# Reshaping a nanobody's contacts with ribose 5-phosphate isomerase B

How can a binder grip a surface that mixes backbone hydrogen-bonding groups, aromatic rings and charges of both signs? Covering nonpolar groups releases water, but polar groups need new partners once their water is gone. This site on ribose 5-phosphate isomerase B from Bacillota poses that problem. All structures and binding effects here are computed rather than measured, and may not hold in reality.

Target sequence: MRKIGLGADHGGYELKEKIKKYLNEKGYELKDYGTFSKDSVDYPDFAKLVAEGVVNKEVDCGMIFCGTGIGISIAANKVKGIRCANLSDTYSAAKSVEHNNCNMIALGGRTVGEEIAYTIVDAYLSAKFEGGRHQKRVDKIMKIEEE

Starting nanobody: QVQLQESGGGLVQAGGSLRLSCAASGRTFRALSLGWYRQAPGKEREFVATINFFGKLNYADSVKGRFTISRDNAKNTVYLQMNSLKPEDTAVYYCAALVGALVVSRPLRPSDMDYWGQGTQVTVSS

Residues are numbered sequentially along each chain, not by an antibody scheme. Every swap is in the nanobody, and each candidate is compared with the baseline, the best design so far.

## Gly100Phe

What happens when Gly100Phe adds a ring to CDR3? The swap is predicted to weaken binding greatly. Gly100 only grazes the target's Asp32 and Tyr33, yet the candidate has no reliable bound arrangement. The loop may need glycine's small size or backbone flexibility.

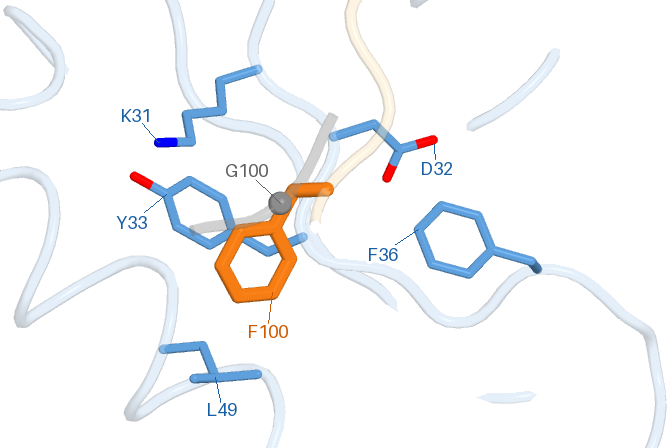
Gly100Phe is shown with the old side chain gray, the new one orange, and target residues, including Asp32 and Tyr33, blue. Here and below, any dashes link polar atoms that lie close in one sampled model; the discussion ignores those that don't recur across predictions.

## Phe54Trp and Gly100Tyr

How does Phe54Trp in CDR2 fare alongside Gly100Tyr? The pair is computed to be highly unfavorable. In the baseline, Phe54 rests against target Phe36, whereas this candidate cannot be placed with confidence. Losing glycine could be explanation enough, leaving tryptophan's effect unknown.

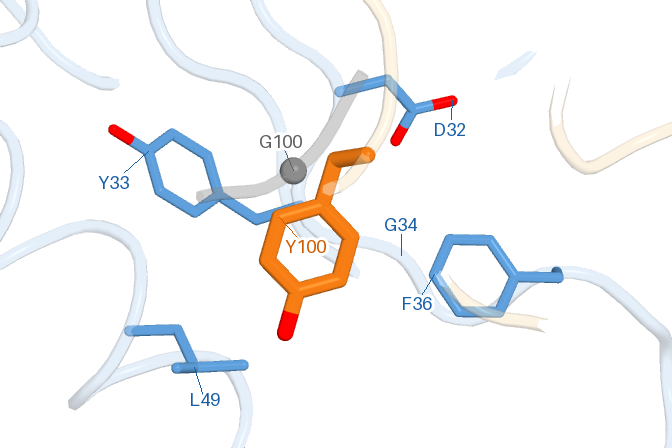
Gly100Tyr appears with target Asp32, Tyr33 and Phe36.

## Val99Pro and Leu102Tyr

What follows from Val99Pro and Leu102Tyr in CDR3? This is a far poorer predicted binder, with no dependable position on the target. Val99 contacts target Tyr33 and Glu58 and hydrogen-bonds through its backbone to Lys31, while Leu102 makes only glancing contact. Proline could distort the loop, but either swap may be responsible.

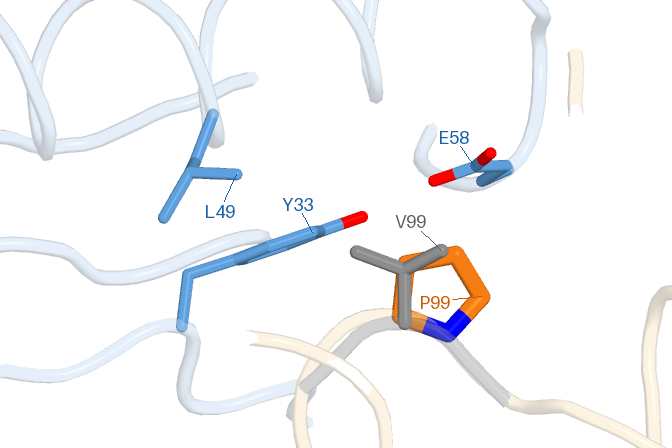
Val99Pro is drawn with target Tyr33, Leu49 and Glu58.

## Gly100Asp and Ala101Tyr

How do the adjacent swaps Gly100Asp and Ala101Tyr perform? Together they are predicted to weaken binding sharply. Ala101 shares a backbone hydrogen bond with target Asp32, but the candidate's placement is uncertain. Repulsion from Asp32 and crowding by tyrosine are both plausible causes.

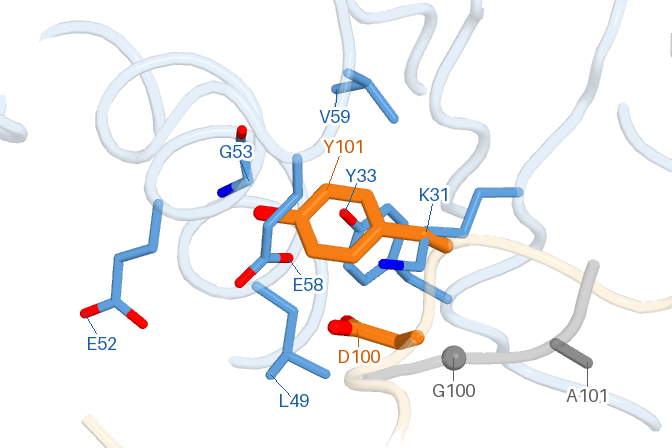
Gly100Asp and Ala101Tyr are overlaid on the baseline's pose, with target Lys31, Tyr33 and Glu58.

## Ala101Val

What does Ala101Val do with its two extra methyl groups? It is predicted to strengthen binding, and this candidate becomes the baseline. Val101 keeps the backbone bond to target Asp32 and also reaches Phe36, probably burying more nonpolar surface. Elsewhere, the nanobody's Tyr115 gains packing against target Glu58.

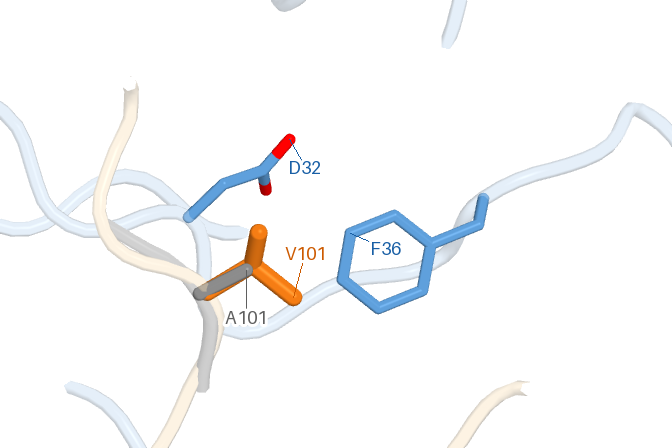
Ala101Val is shown with target Asp32 and Phe36.

## Arg30Ser

Does removing a CDR1 charge through Arg30Ser matter? Predicted binding is essentially unchanged, so the baseline keeps Arg30. Neither side chain makes lasting contact with the target, which fits that result.

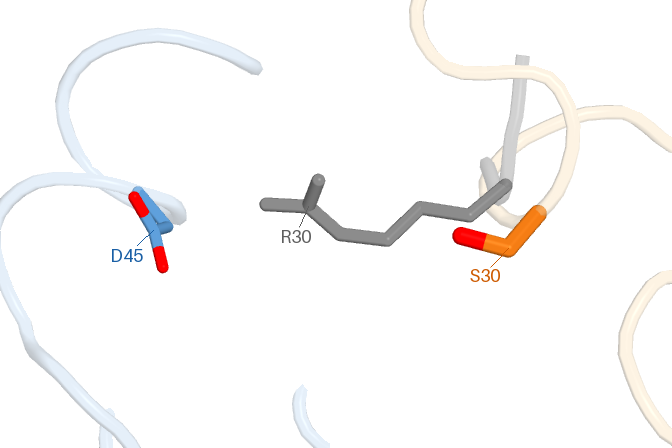
Arg30Ser appears with target Asp45.

## Leu102Tyr

What does Leu102Tyr do alone? It is computed to be strongly unfavorable. Leu102 merely brushes target Glu29, Leu30 and Lys31, yet tyrosine leaves no convincing complex. Such light contacts explain little, though the ring may fit poorly beside this strand.

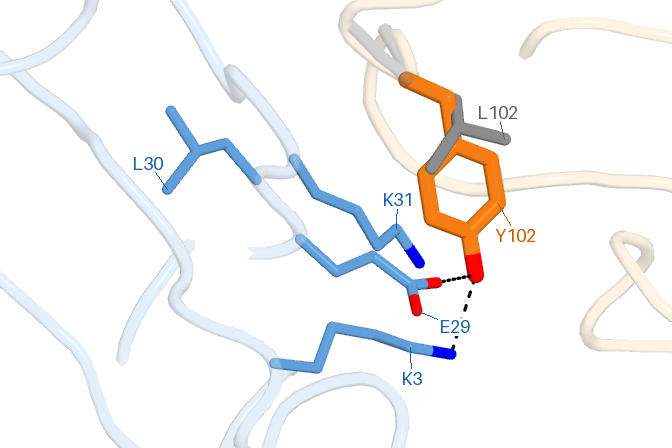
Leu102Tyr is drawn with target Lys3, Glu29, Leu30 and Lys31.

## Thr28Val and Gly100Arg

Where does Thr28Val in CDR1, combined with Gly100Arg, leave the design? It is a much poorer predicted binder, without a trustworthy bound structure. Thr28 has no persistent target contact, so suspicion again falls on replacing the glycine beside target Asp32 and Tyr33, although the two effects are not separated.

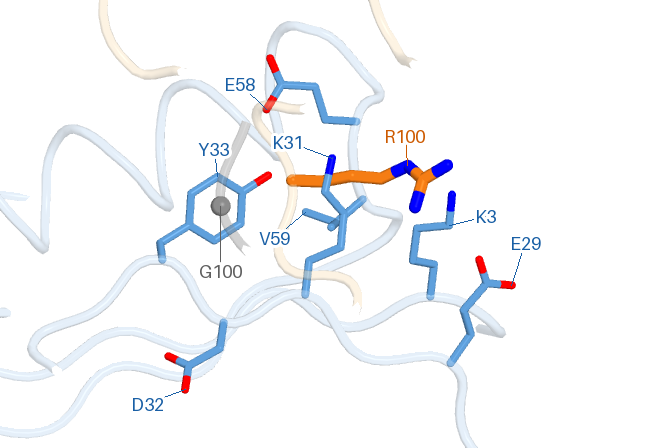
Gly100Arg is overlaid on the baseline's pose, with target Lys31, Asp32 and Tyr33.

## Val103Tyr and Asp114Lys

What comes of Val103Tyr and Asp114Lys in CDR3? They are predicted to weaken binding severely, and no clear binding mode emerges. In the baseline, Val103 nestles against target Lys20 and Leu30 and shares a backbone hydrogen bond with Leu30, while Asp114 forms a salt bridge with target Lys31. Tyrosine may be too bulky, and lysine would face a like charge.

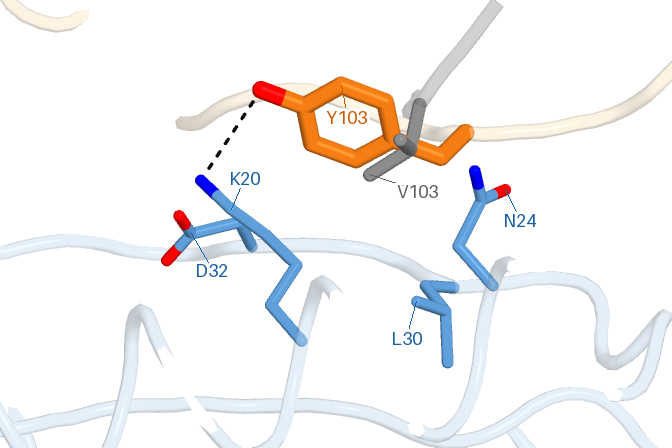
Val103Tyr is shown with target Lys20, Asn24 and Leu30.

## Val101Ala and Val103Glu

How does the design respond to Val101Ala with Val103Glu? The combination is computed to be very unfavorable and cannot be reliably positioned. Alanine presumably gives up valine's contact with target Phe36. Glutamate brings charge to a packing site beside target Leu30, a possible cost despite the nearby Lys20.

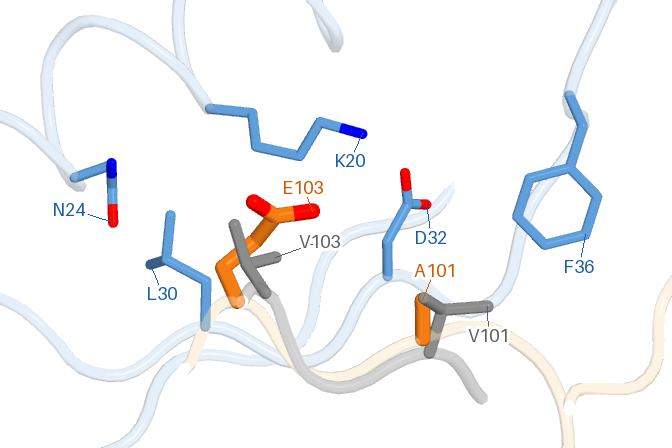
Val101Ala and Val103Glu appear with target Lys20, Leu30, Asp32 and Phe36.

## Leu102Phe

What about Leu102Phe, a ring without tyrosine's hydroxyl? This swap is predicted to weaken binding. Where leucine skims the target strand, phenylalanine presses against target Lys3, Glu29 and Lys31. Added contact need not help: a large ring may crowd these charged residues or shield them from water.

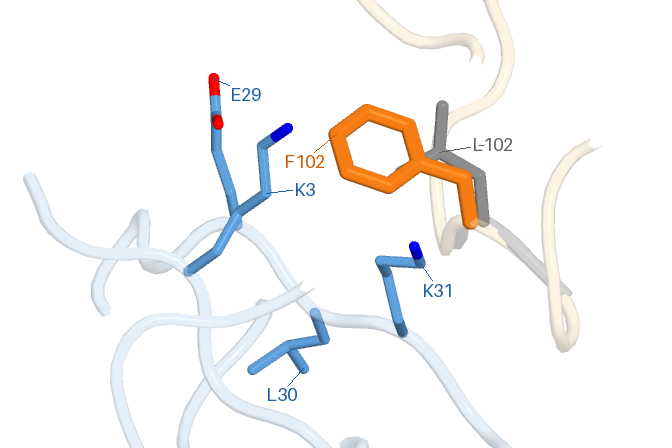
Leu102Phe is drawn with target Lys3, Glu29, Leu30 and Lys31.

## Phe53Tyr and Phe54Asn

What happens when Phe53Tyr and Phe54Asn make CDR2 more polar? The candidate is a better predicted binder, and both swaps enter the baseline. Both positions still touch target Phe36, and Tyr53 adds contact with target Tyr33, although the nanobody's Tyr115 loses its packing against Glu58. Broader aromatic contact may help, but neither swap can claim the gain alone.

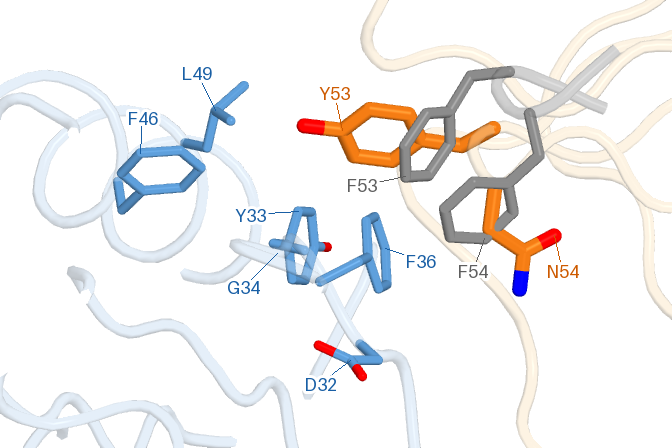
Phe53Tyr and Phe54Asn are shown with target Tyr33, Gly34 and Phe36.

## Val99Gln and Leu102Phe

How does Val99Gln combine with Leu102Phe? The result is a far poorer predicted binder whose placement is unresolved. Phe102 is already unfavorable on the previous baseline, and the longer, polar glutamine may also disturb valine's fit against target Tyr33 and Glu58.

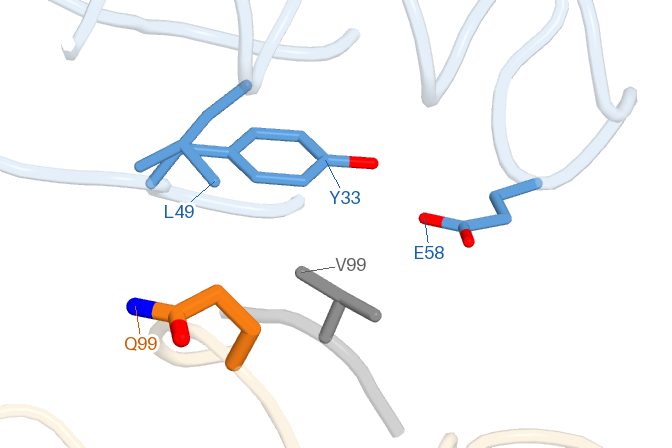
Val99Gln appears with target Tyr33, Leu49 and Glu58.

## Val101His

What is the effect of Val101His? It is predicted to weaken binding substantially. Histidine retains both the backbone bond to target Asp32 and the contact with Phe36. However, the nanobody's Tyr53 loses its packing on target Tyr33, as does Asn54 on Phe36, suggesting that the larger side chain displaces CDR2.

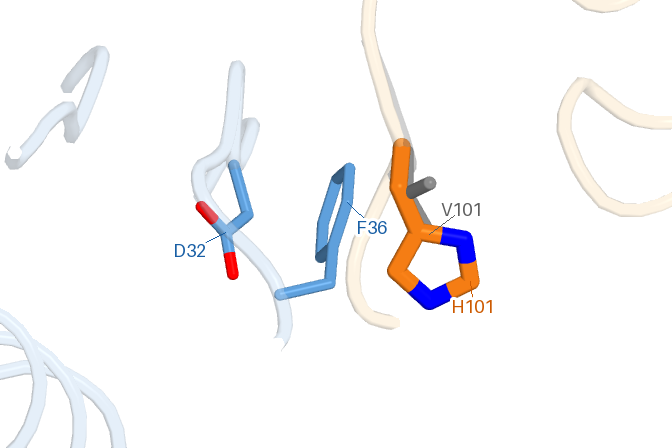
Val101His is drawn with target Asp32 and Phe36.

## Arg27Tyr and Val99Asn

How do Arg27Tyr in CDR1 and Val99Asn compare with the baseline? They are computed to be markedly unfavorable. Arg27 forms salt bridges with target Glu52 and Glu58 and hydrogen-bonds to the Leu49 backbone, whereas tyrosine only leans on target Lys48. Asn99 keeps valine's contacts and adds a hydrogen bond to Glu58, but the same two CDR2 contacts disappear as with His101. The lost charge pairing is a plausible contributor.

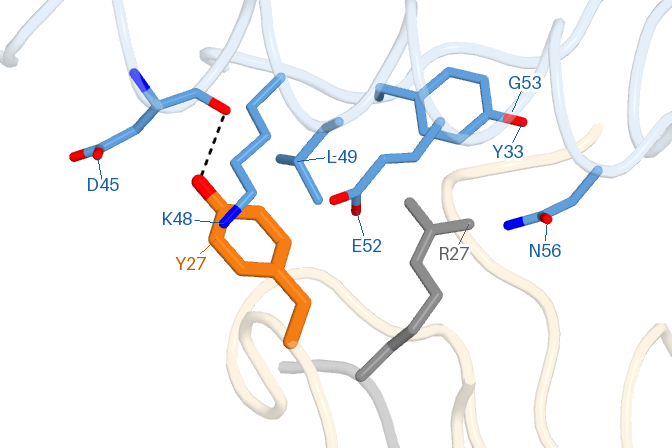
Arg27Tyr is shown with target Lys48, Leu49 and Glu52.

## Arg30Ser and Asp114Glu

What results from pairing Arg30Ser with Asp114Glu? The pair is computed to be favorable, and both swaps are kept. Ser30 makes no stable target contact, while Glu114, like aspartate, pairs with target Lys31 close to the like-charged Glu58. Since Arg30Ser alone is neutral on an earlier baseline, Glu114 probably supplies the gain. Its longer reach may suit the salt bridge, though the unchanged contacts do not show why.

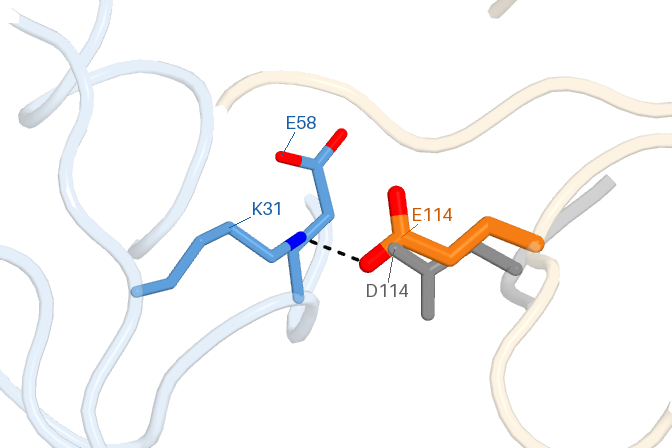
Asp114Glu appears with target Lys31 and Glu58.

## What this target wants from a binder

The best design carries Arg30Ser, Phe53Tyr, Phe54Asn, Ala101Val and Asp114Glu. It is a far better predicted binder than the start, with a confidently modelled interface.

Final nanobody: QVQLQESGGGLVQAGGSLRLSCAASGRTFSALSLGWYRQAPGKEREFVATINYNGKLNYADSVKGRFTISRDNAKNTVYLQMNSLKPEDTAVYYCAALVGVLVVSRPLRPSDMEYWGQGTQVTVSS

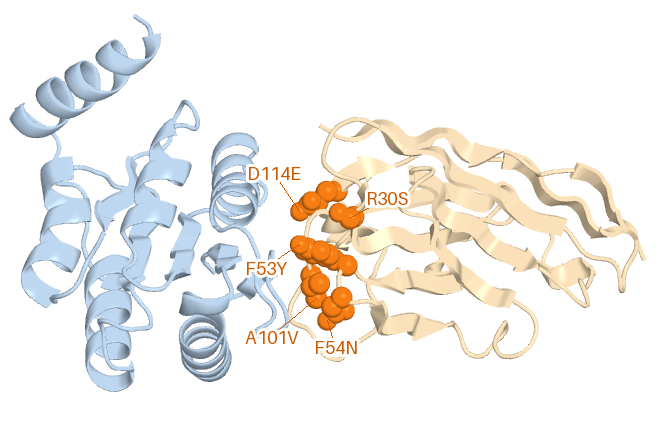
The final complex shows the target in pale blue and the nanobody in pale orange, with side chains that differ from the start as orange spheres.

The predictions favor a CDR3 whose backbone hydrogen-bonds to the target strand from Leu30 to Asp32. Compact, nonpolar valines suit nanobody positions 99, 101 and 103, meeting target Tyr33, Phe36 and Leu30 respectively. Leu98 rests against target Lys31, and glycine at 100 and leucine at 102 are preferred over the alternatives tried.

Around this core, the predictions favor the nanobody's Tyr53 and Asn54 together against target Phe36, with Tyr53 also contacting Tyr33 and hydrogen-bonding to its backbone. They also favor complementary charges: nanobody Arg27 for target Glu52 and Glu58, and an acid at nanobody position 114, probably best as glutamate, for target Lys31.

They disfavor replacing the nanobody's Gly100 or placing rings at 101 or 102. Candidates that replace Arg27, Val99 or Val103, or reverse the charge at 114, are also much poorer predicted binders, though that evidence comes only from paired swaps.